# Side chains at the interface of a nanobody and the protease Prp

The target was the ribosomal processing cysteine protease Prp, from Spirochaetota.

Target sequence: MIEVRACLGADGVLRRVDSSGHAGTGSAGRDLVCAAVSVLLRTAYEVLAQVPGTRVEGSAPEPGSLWFSLRDYPPGDADRLKGIGDFLLTGLSGLEREYPGALKLTMERHWREGYGS

Starting nanobody, numbered sequentially along its chain: QVQLVESGGGLVQAGDSLRLSCAASGLISRIIAMGWFRQAPGREREFVASINLIGSTDYGTDSVKGRFAISRDNAKNTMYLQMNSLKPEDTAVYYCAAKVIDRNLKPSNYWGQGTQVTVSS

All the structures and binding outcomes here came from computation, and none was measured.

## 1. Ala33Val

Let's begin in the nanobody's CDR1, where Ala33Val was predicted to strengthen binding. Alanine had only grazed Gln50, a helix residue of the target, whereas valine rested against it. We tend to think of glutamine as polar, but the carbons of its side chain offer a surface to a nonpolar neighbour, and valine's extra methyl groups probably closed a small gap there. This variant became the reference, the design on which later substitutions were made and against which they were compared.

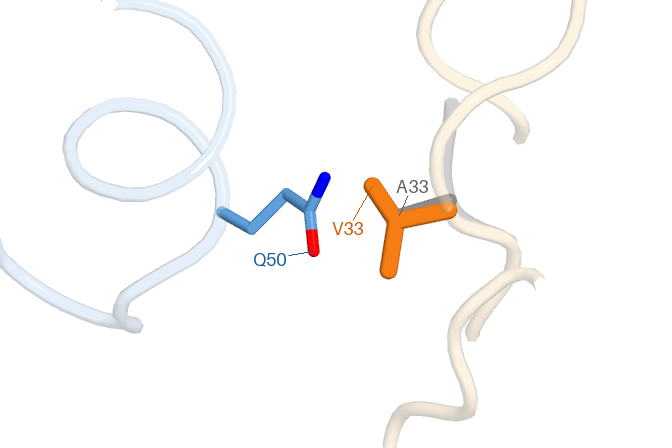
Ala33Val is shown beside the target's Gln50, with the old side chain in gray, the new one in orange and the target in blue. Dashes in these pictures mark polar contacts in a single prediction; the text follows the consensus of the predictions, so the two can differ.

## 2. Asn52Ser

In CDR2, Asn52Ser left predicted binding about where it was. Asparagine had made a hydrogen bond to the target's Gln50, which the shorter serine scarcely reached. Elsewhere, the nanobody's Lys106 gained a hydrogen bond to the backbone of target Gly58. Perhaps one bond made up for the other, or perhaps neither was worth much. The reference kept Asn52.

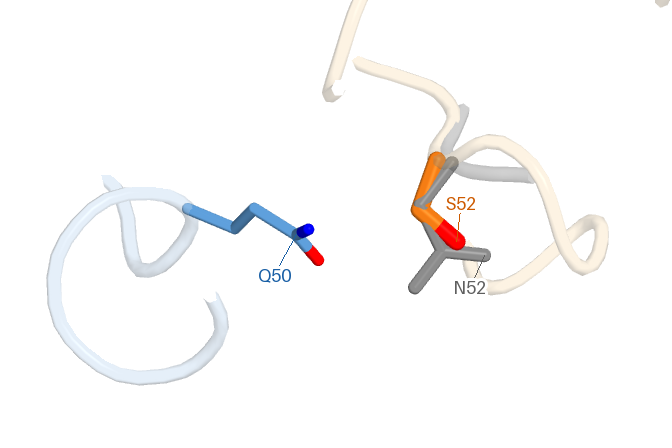
Asn52Ser is shown with the target's Gln50.

## 3. Ser56Thr

Ser56Thr, also in CDR2, brought neither a predicted gain nor a loss. Serine had no lasting contact with the target, and threonine, larger by a methyl group, just brushed its Arg80. The nanobody's Lys99 also picked up a hydrogen bond to the backbone of target Ala49, with no evident benefit. Position 56 seemed too peripheral for so modest a change to matter, and serine stayed.

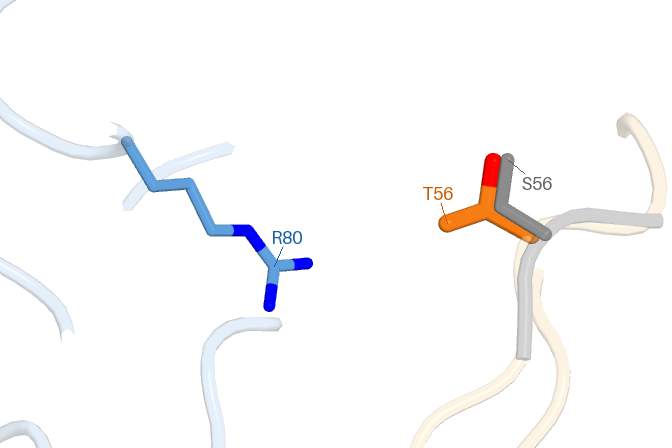
Ser56Thr is shown with the target's Arg80.

## 4. Asn104Tyr

Moving to CDR3, the Asn104Tyr variant ranked level with the reference. Asparagine had formed a hydrogen bond from its own backbone to the backbone of Ala60, in a target loop. Tyrosine preserved that bond and also lay against the target's Ala60 and Pro61. A bond between backbones can survive a very different side chain, which may explain the tolerance. The added contact brought no clear advantage, so Asn104 remained.

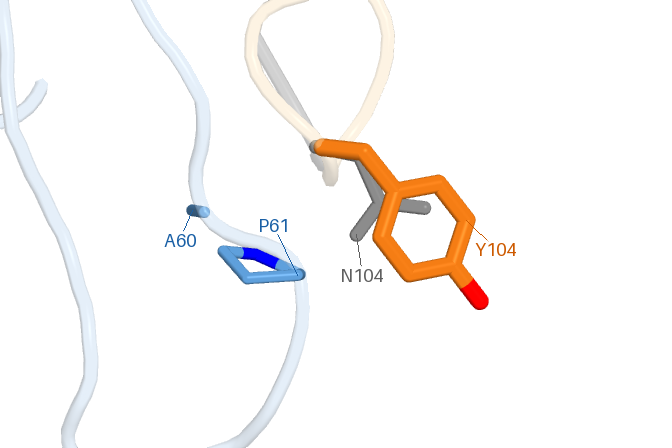
Asn104Tyr is shown with Ala60 and Pro61 of the target.

## 5. Leu105Phe

Next door, Leu105Phe made little difference to predicted binding. Leucine had nestled between the target's helical Tyr45, its strand residues Gly58, Ser59 and Leu66, and Ala60, while its backbone made a hydrogen bond to Tyr45. Phenylalanine kept the bond and most of those neighbours, giving up Ala60 and reaching Arg42 and Phe68.

The rest of CDR3 adjusted too. Its backbone hydrogen bond to target Arg42 passed from Arg103 to Ile101, which now also leaned on that arginine, and Lys99 settled against target Ala49. The site apparently had room for a larger hydrophobic group, but the rearrangement came out even, and leucine was retained.

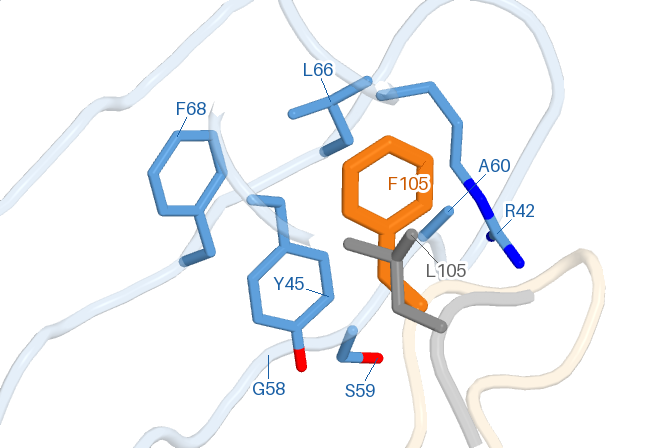
Leu105Phe is shown among the target's Arg42, Tyr45, Gly58, Ser59, Ala60, Leu66 and Phe68.

## 6. Leu105Val

At the same position, Leu105Val produced a large predicted loss. The variant could not be placed reliably on the target, so we have no new contacts to inspect. Valine is hydrophobic too, but it is shorter than leucine and branches right next to the backbone. Since phenylalanine was tolerated, a reasonable inference is that this position needed enough reach to fill the space between the target's Tyr45 and Leu66. The reference was unchanged.

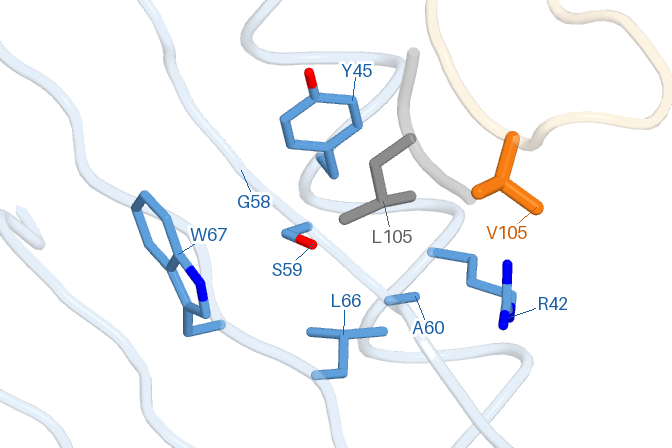
Leu105Val, laid onto the earlier design's pose, is shown with the target's Arg42, Tyr45, Gly58, Ser59, Ala60, Leu66 and Trp67.

## 7. Arg103Met

Arg103Met, still in CDR3, ranked lower than the reference and was dropped. Both arginine and methionine made a hydrogen bond to the target's Arg42 through their backbone, so the contacts don't explain the loss. The charged side chain may have helped through longer-range electrostatics or the shape of the loop, but that is conjecture.

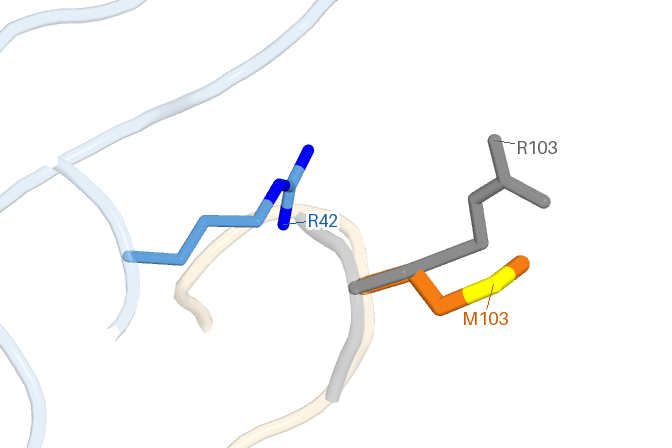
Arg103Met is shown with the target's Arg42.

## 8. Ser50Val

Back in CDR2, Ser50Val was predicted to weaken binding. Serine had made only glancing contact with Pro52, in a target loop, and valine pressed against it. Notice the resemblance to Ala33Val: valine again firmed up a marginal contact, yet the outcome was the opposite. The contact alone cannot tell us why. The branched side chain might have crowded its neighbours, or the hydroxyl might have been useful within the nanobody. Serine kept its place.

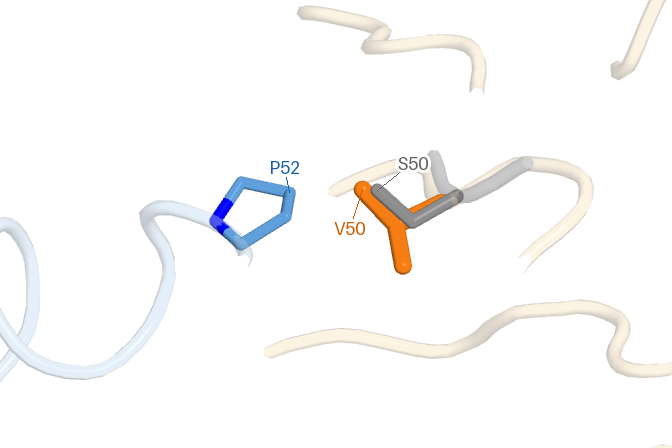
Ser50Val is shown with the target's Pro52.

## 9. Asp58Arg

Reversing a CDR2 charge with Asp58Arg gave a predicted loss. Aspartate had sat against the target's Pro52 and formed a salt bridge with its Arg80. Arginine kept the proline contact and found a salt bridge of its own, with target Asp77, but it also brought a positive charge close to Arg80. That repulsion, together with the loss of the original pairing, probably outweighed both the new bridge and a hydrogen bond gained between the nanobody's Lys99 and the backbone of target Ala49. Asp58 stayed.

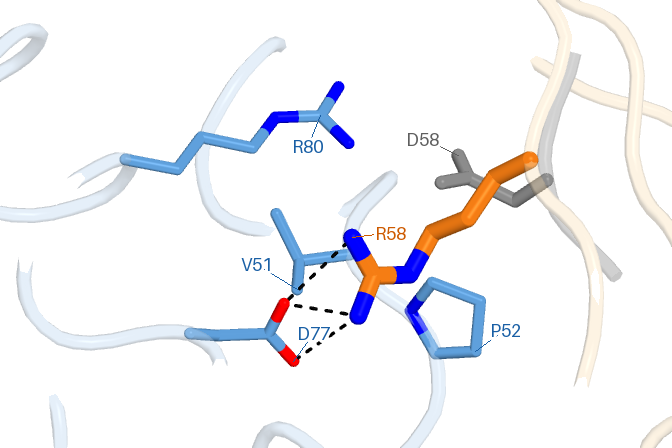
Asp58Arg is shown with Val51, Pro52, Asp77 and Arg80 of the target.

## 10. Lys99Thr

With Lys99Thr, in CDR3, the design ranked far lower. Lysine had only skimmed the target's Ala49 in the reference, yet the threonine variant yielded no dependable model of the complex. So faint a contact hardly accounts for a loss that large. The long, positively charged side chain may have supported the conformation of CDR3 in a way that a short, branched one could not. The substitution was discarded.

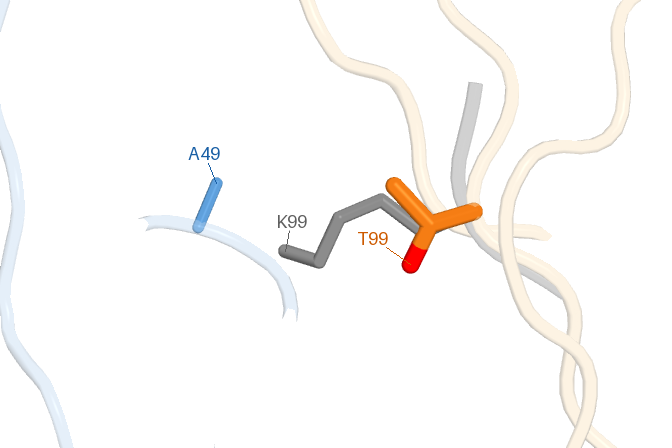
Lys99Thr, laid onto the earlier design's pose, is shown with the target's Ala49.

## 11. Ile101Met

Ile101Met was predicted to weaken binding greatly. In the reference, this CDR3 isoleucine lay against Tyr45 and Glu46 on the target's helix; with methionine, the binding arrangement became uncertain. The two residues are both hydrophobic and similar in volume, but isoleucine is branched and compact, while methionine is long and flexible. That suggests shape mattered here, either for the fit to the helix or for holding the loop steady. Ile101 was kept.

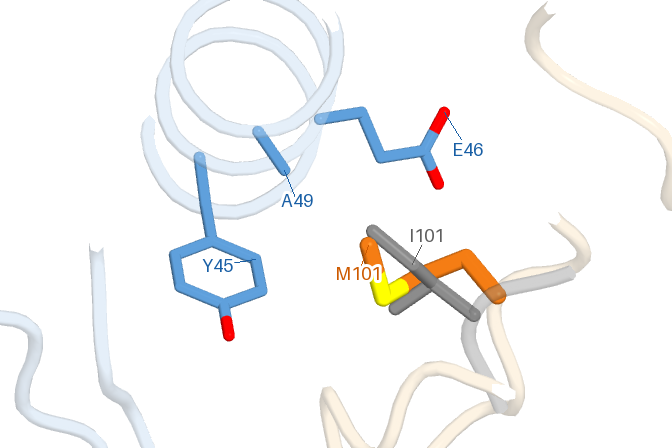
Ile101Met is shown with the target's Tyr45, Glu46 and Ala49.

## 12. Ile32Gln

Returning to CDR1, Ile32Gln ranked lower. Isoleucine had spanned the target's Glu46 and Gln50, which lie a helical turn apart. Glutamine stayed against Glu46 and even made a hydrogen bond to it, but lost touch with Gln50. A polar group has to give up bonds to water when it enters an interface, so the new bond may have been worth less than the nonpolar contact it replaced. The reference kept isoleucine.

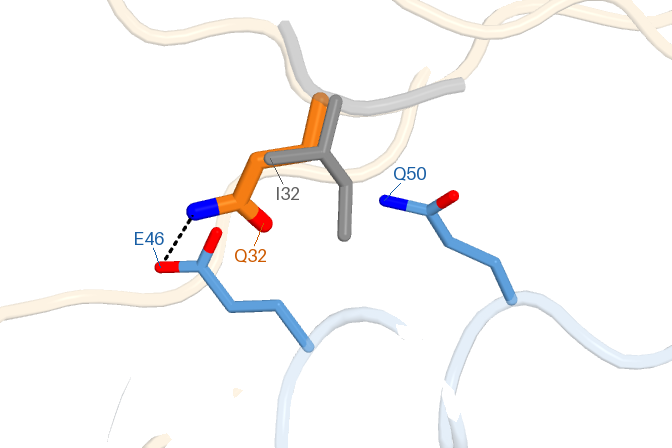
Ile32Gln is shown with Glu46 and Gln50 of the target.

## 13. Lys99Arg

Predicted binding held steady with Lys99Arg. Where lysine had been at the edge of contact with the target's Ala49, arginine made a hydrogen bond to that residue's backbone. Set beside the threonine result, this suggests that CDR3 needed length, positive charge or both at this position, while the extra bond added little. Lysine remained in the reference.

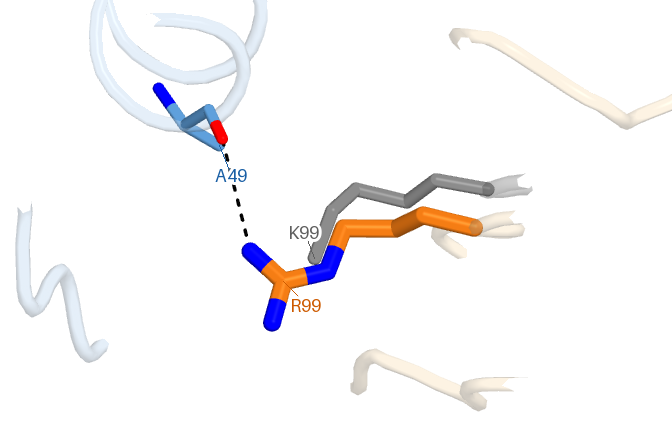
Lys99Arg is shown with the target's Ala49.

## 14. Ile32His

Ile32His came with a predicted loss and was set aside. Like glutamine, histidine held on to the target's Glu46 and gave up the contact that isoleucine had with Gln50. Hydrogen bonds appeared elsewhere, from the nanobody's Lys99 and Lys106 to the backbones of target Ala49 and Gly58 respectively, but did not make up the difference. Both polar replacements thus pointed to the value of a nonpolar side chain bridging this stretch of helix.

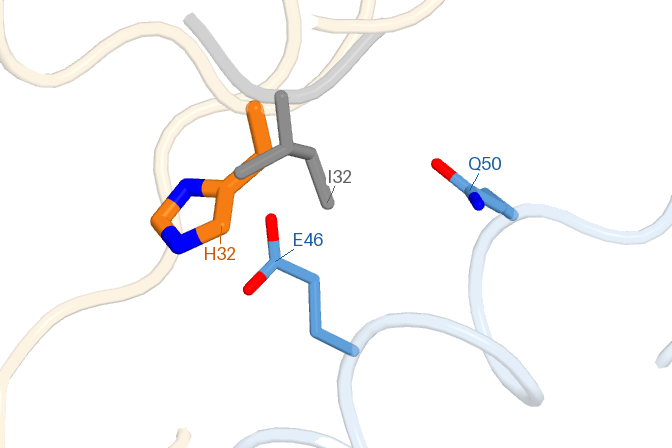
Ile32His is shown with Glu46 and Gln50 of the target.

## 15. Pro107Leu

Further along CDR3, Pro107Leu ranked higher than the reference. Proline had made no persistent contact with the target, whereas leucine reached Tyr45 and Ala49, and the nanobody's Lys99 also closed up against Ala49. An aromatic ring and a methyl group make good partners for leucine, so the predicted gain plausibly came from covering more of the helix's nonpolar face. Removing proline's constraint on the backbone could also have helped. This variant, carrying both Val33 and Leu107, became the reference.

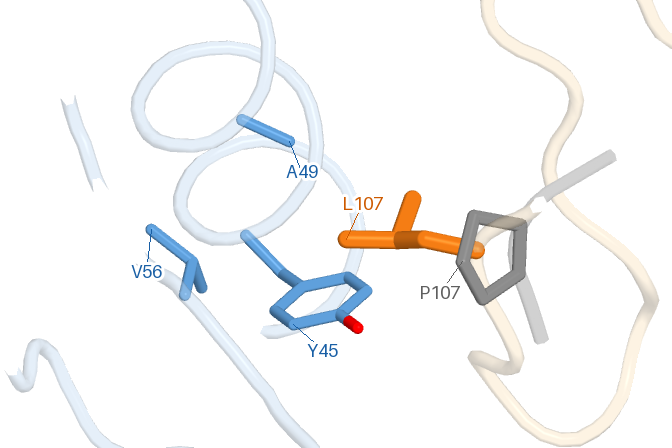
Pro107Leu is shown with the target's Tyr45, Ala49 and Val56.

## 16. Asn52Leu

On that background, Asn52Leu ranked about the same. Leucine traded asparagine's hydrogen bond to the target's Gln50 for nonpolar contact with it, and the backbone of the nanobody's Ile32 gained a hydrogen bond to the same glutamine. With serine also tolerated earlier, this CDR2 position appeared not to depend on its own side-chain hydrogen bond. Asparagine was retained.

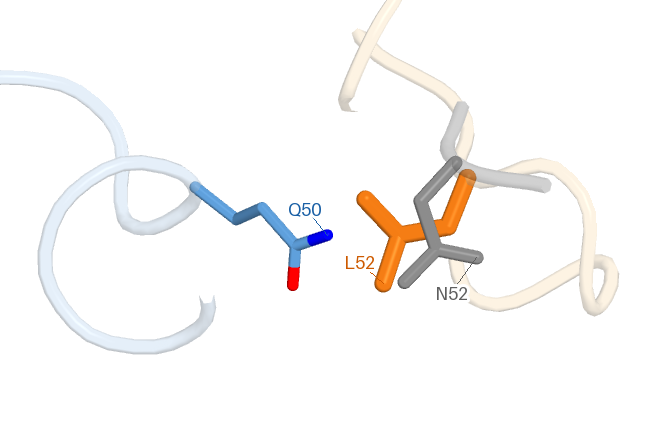
Asn52Leu is shown with the target's Gln50.

## What the predictions favored against Prp

The best design overall was the variant from trial 15, with Ala33Val and Pro107Leu. It ranked far higher than the starting nanobody, and its interface was modelled with confidence.

Final sequence: QVQLVESGGGLVQAGDSLRLSCAASGLISRIIVMGWFRQAPGREREFVASINLIGSTDYGTDSVKGRFAISRDNAKNTMYLQMNSLKPEDTAVYYCAAKVIDRNLKLSNYWGQGTQVTVSS

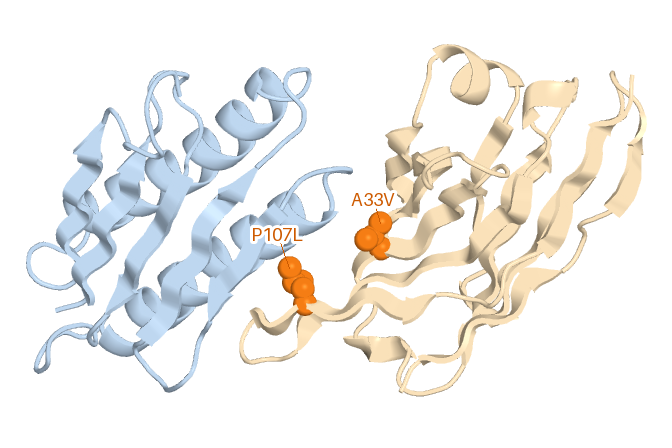
The whole final complex is shown with the target in pale blue, the nanobody in pale orange and the side chains that differ from the start as orange spheres.

So what did this target want? Above all, the predictions favored well-fitted nonpolar side chains along the helix carrying its Tyr45, Glu46, Ala49 and Gln50. The nanobody supplied these through Ile32, Val33, Ile101 and Leu107. Its position 105 needed a large hydrophobic residue, leucine or phenylalanine, between that helix and the target's strands.

Around this core, the predictions favored aspartate at nanobody position 58 opposite target Arg80, lysine or arginine at 99, and, for less clear reasons, Ser50 and Arg103. The CDR3 backbone bonded to the target's Arg42, Tyr45 and Ala60. Framework Phe47 lay against target Pro52, though it was never varied. Nanobody positions 52, 56 and 104 tolerated the replacements tried.

The predictions argued most strongly against valine at nanobody position 105, threonine at 99 and methionine at 101, and also against polar residues at 32 and a positive charge at 58. An added hydrogen bond or salt bridge was never enough in itself: both predicted gains came from placing a larger nonpolar side chain where the helix had been left with little or no contact from that position.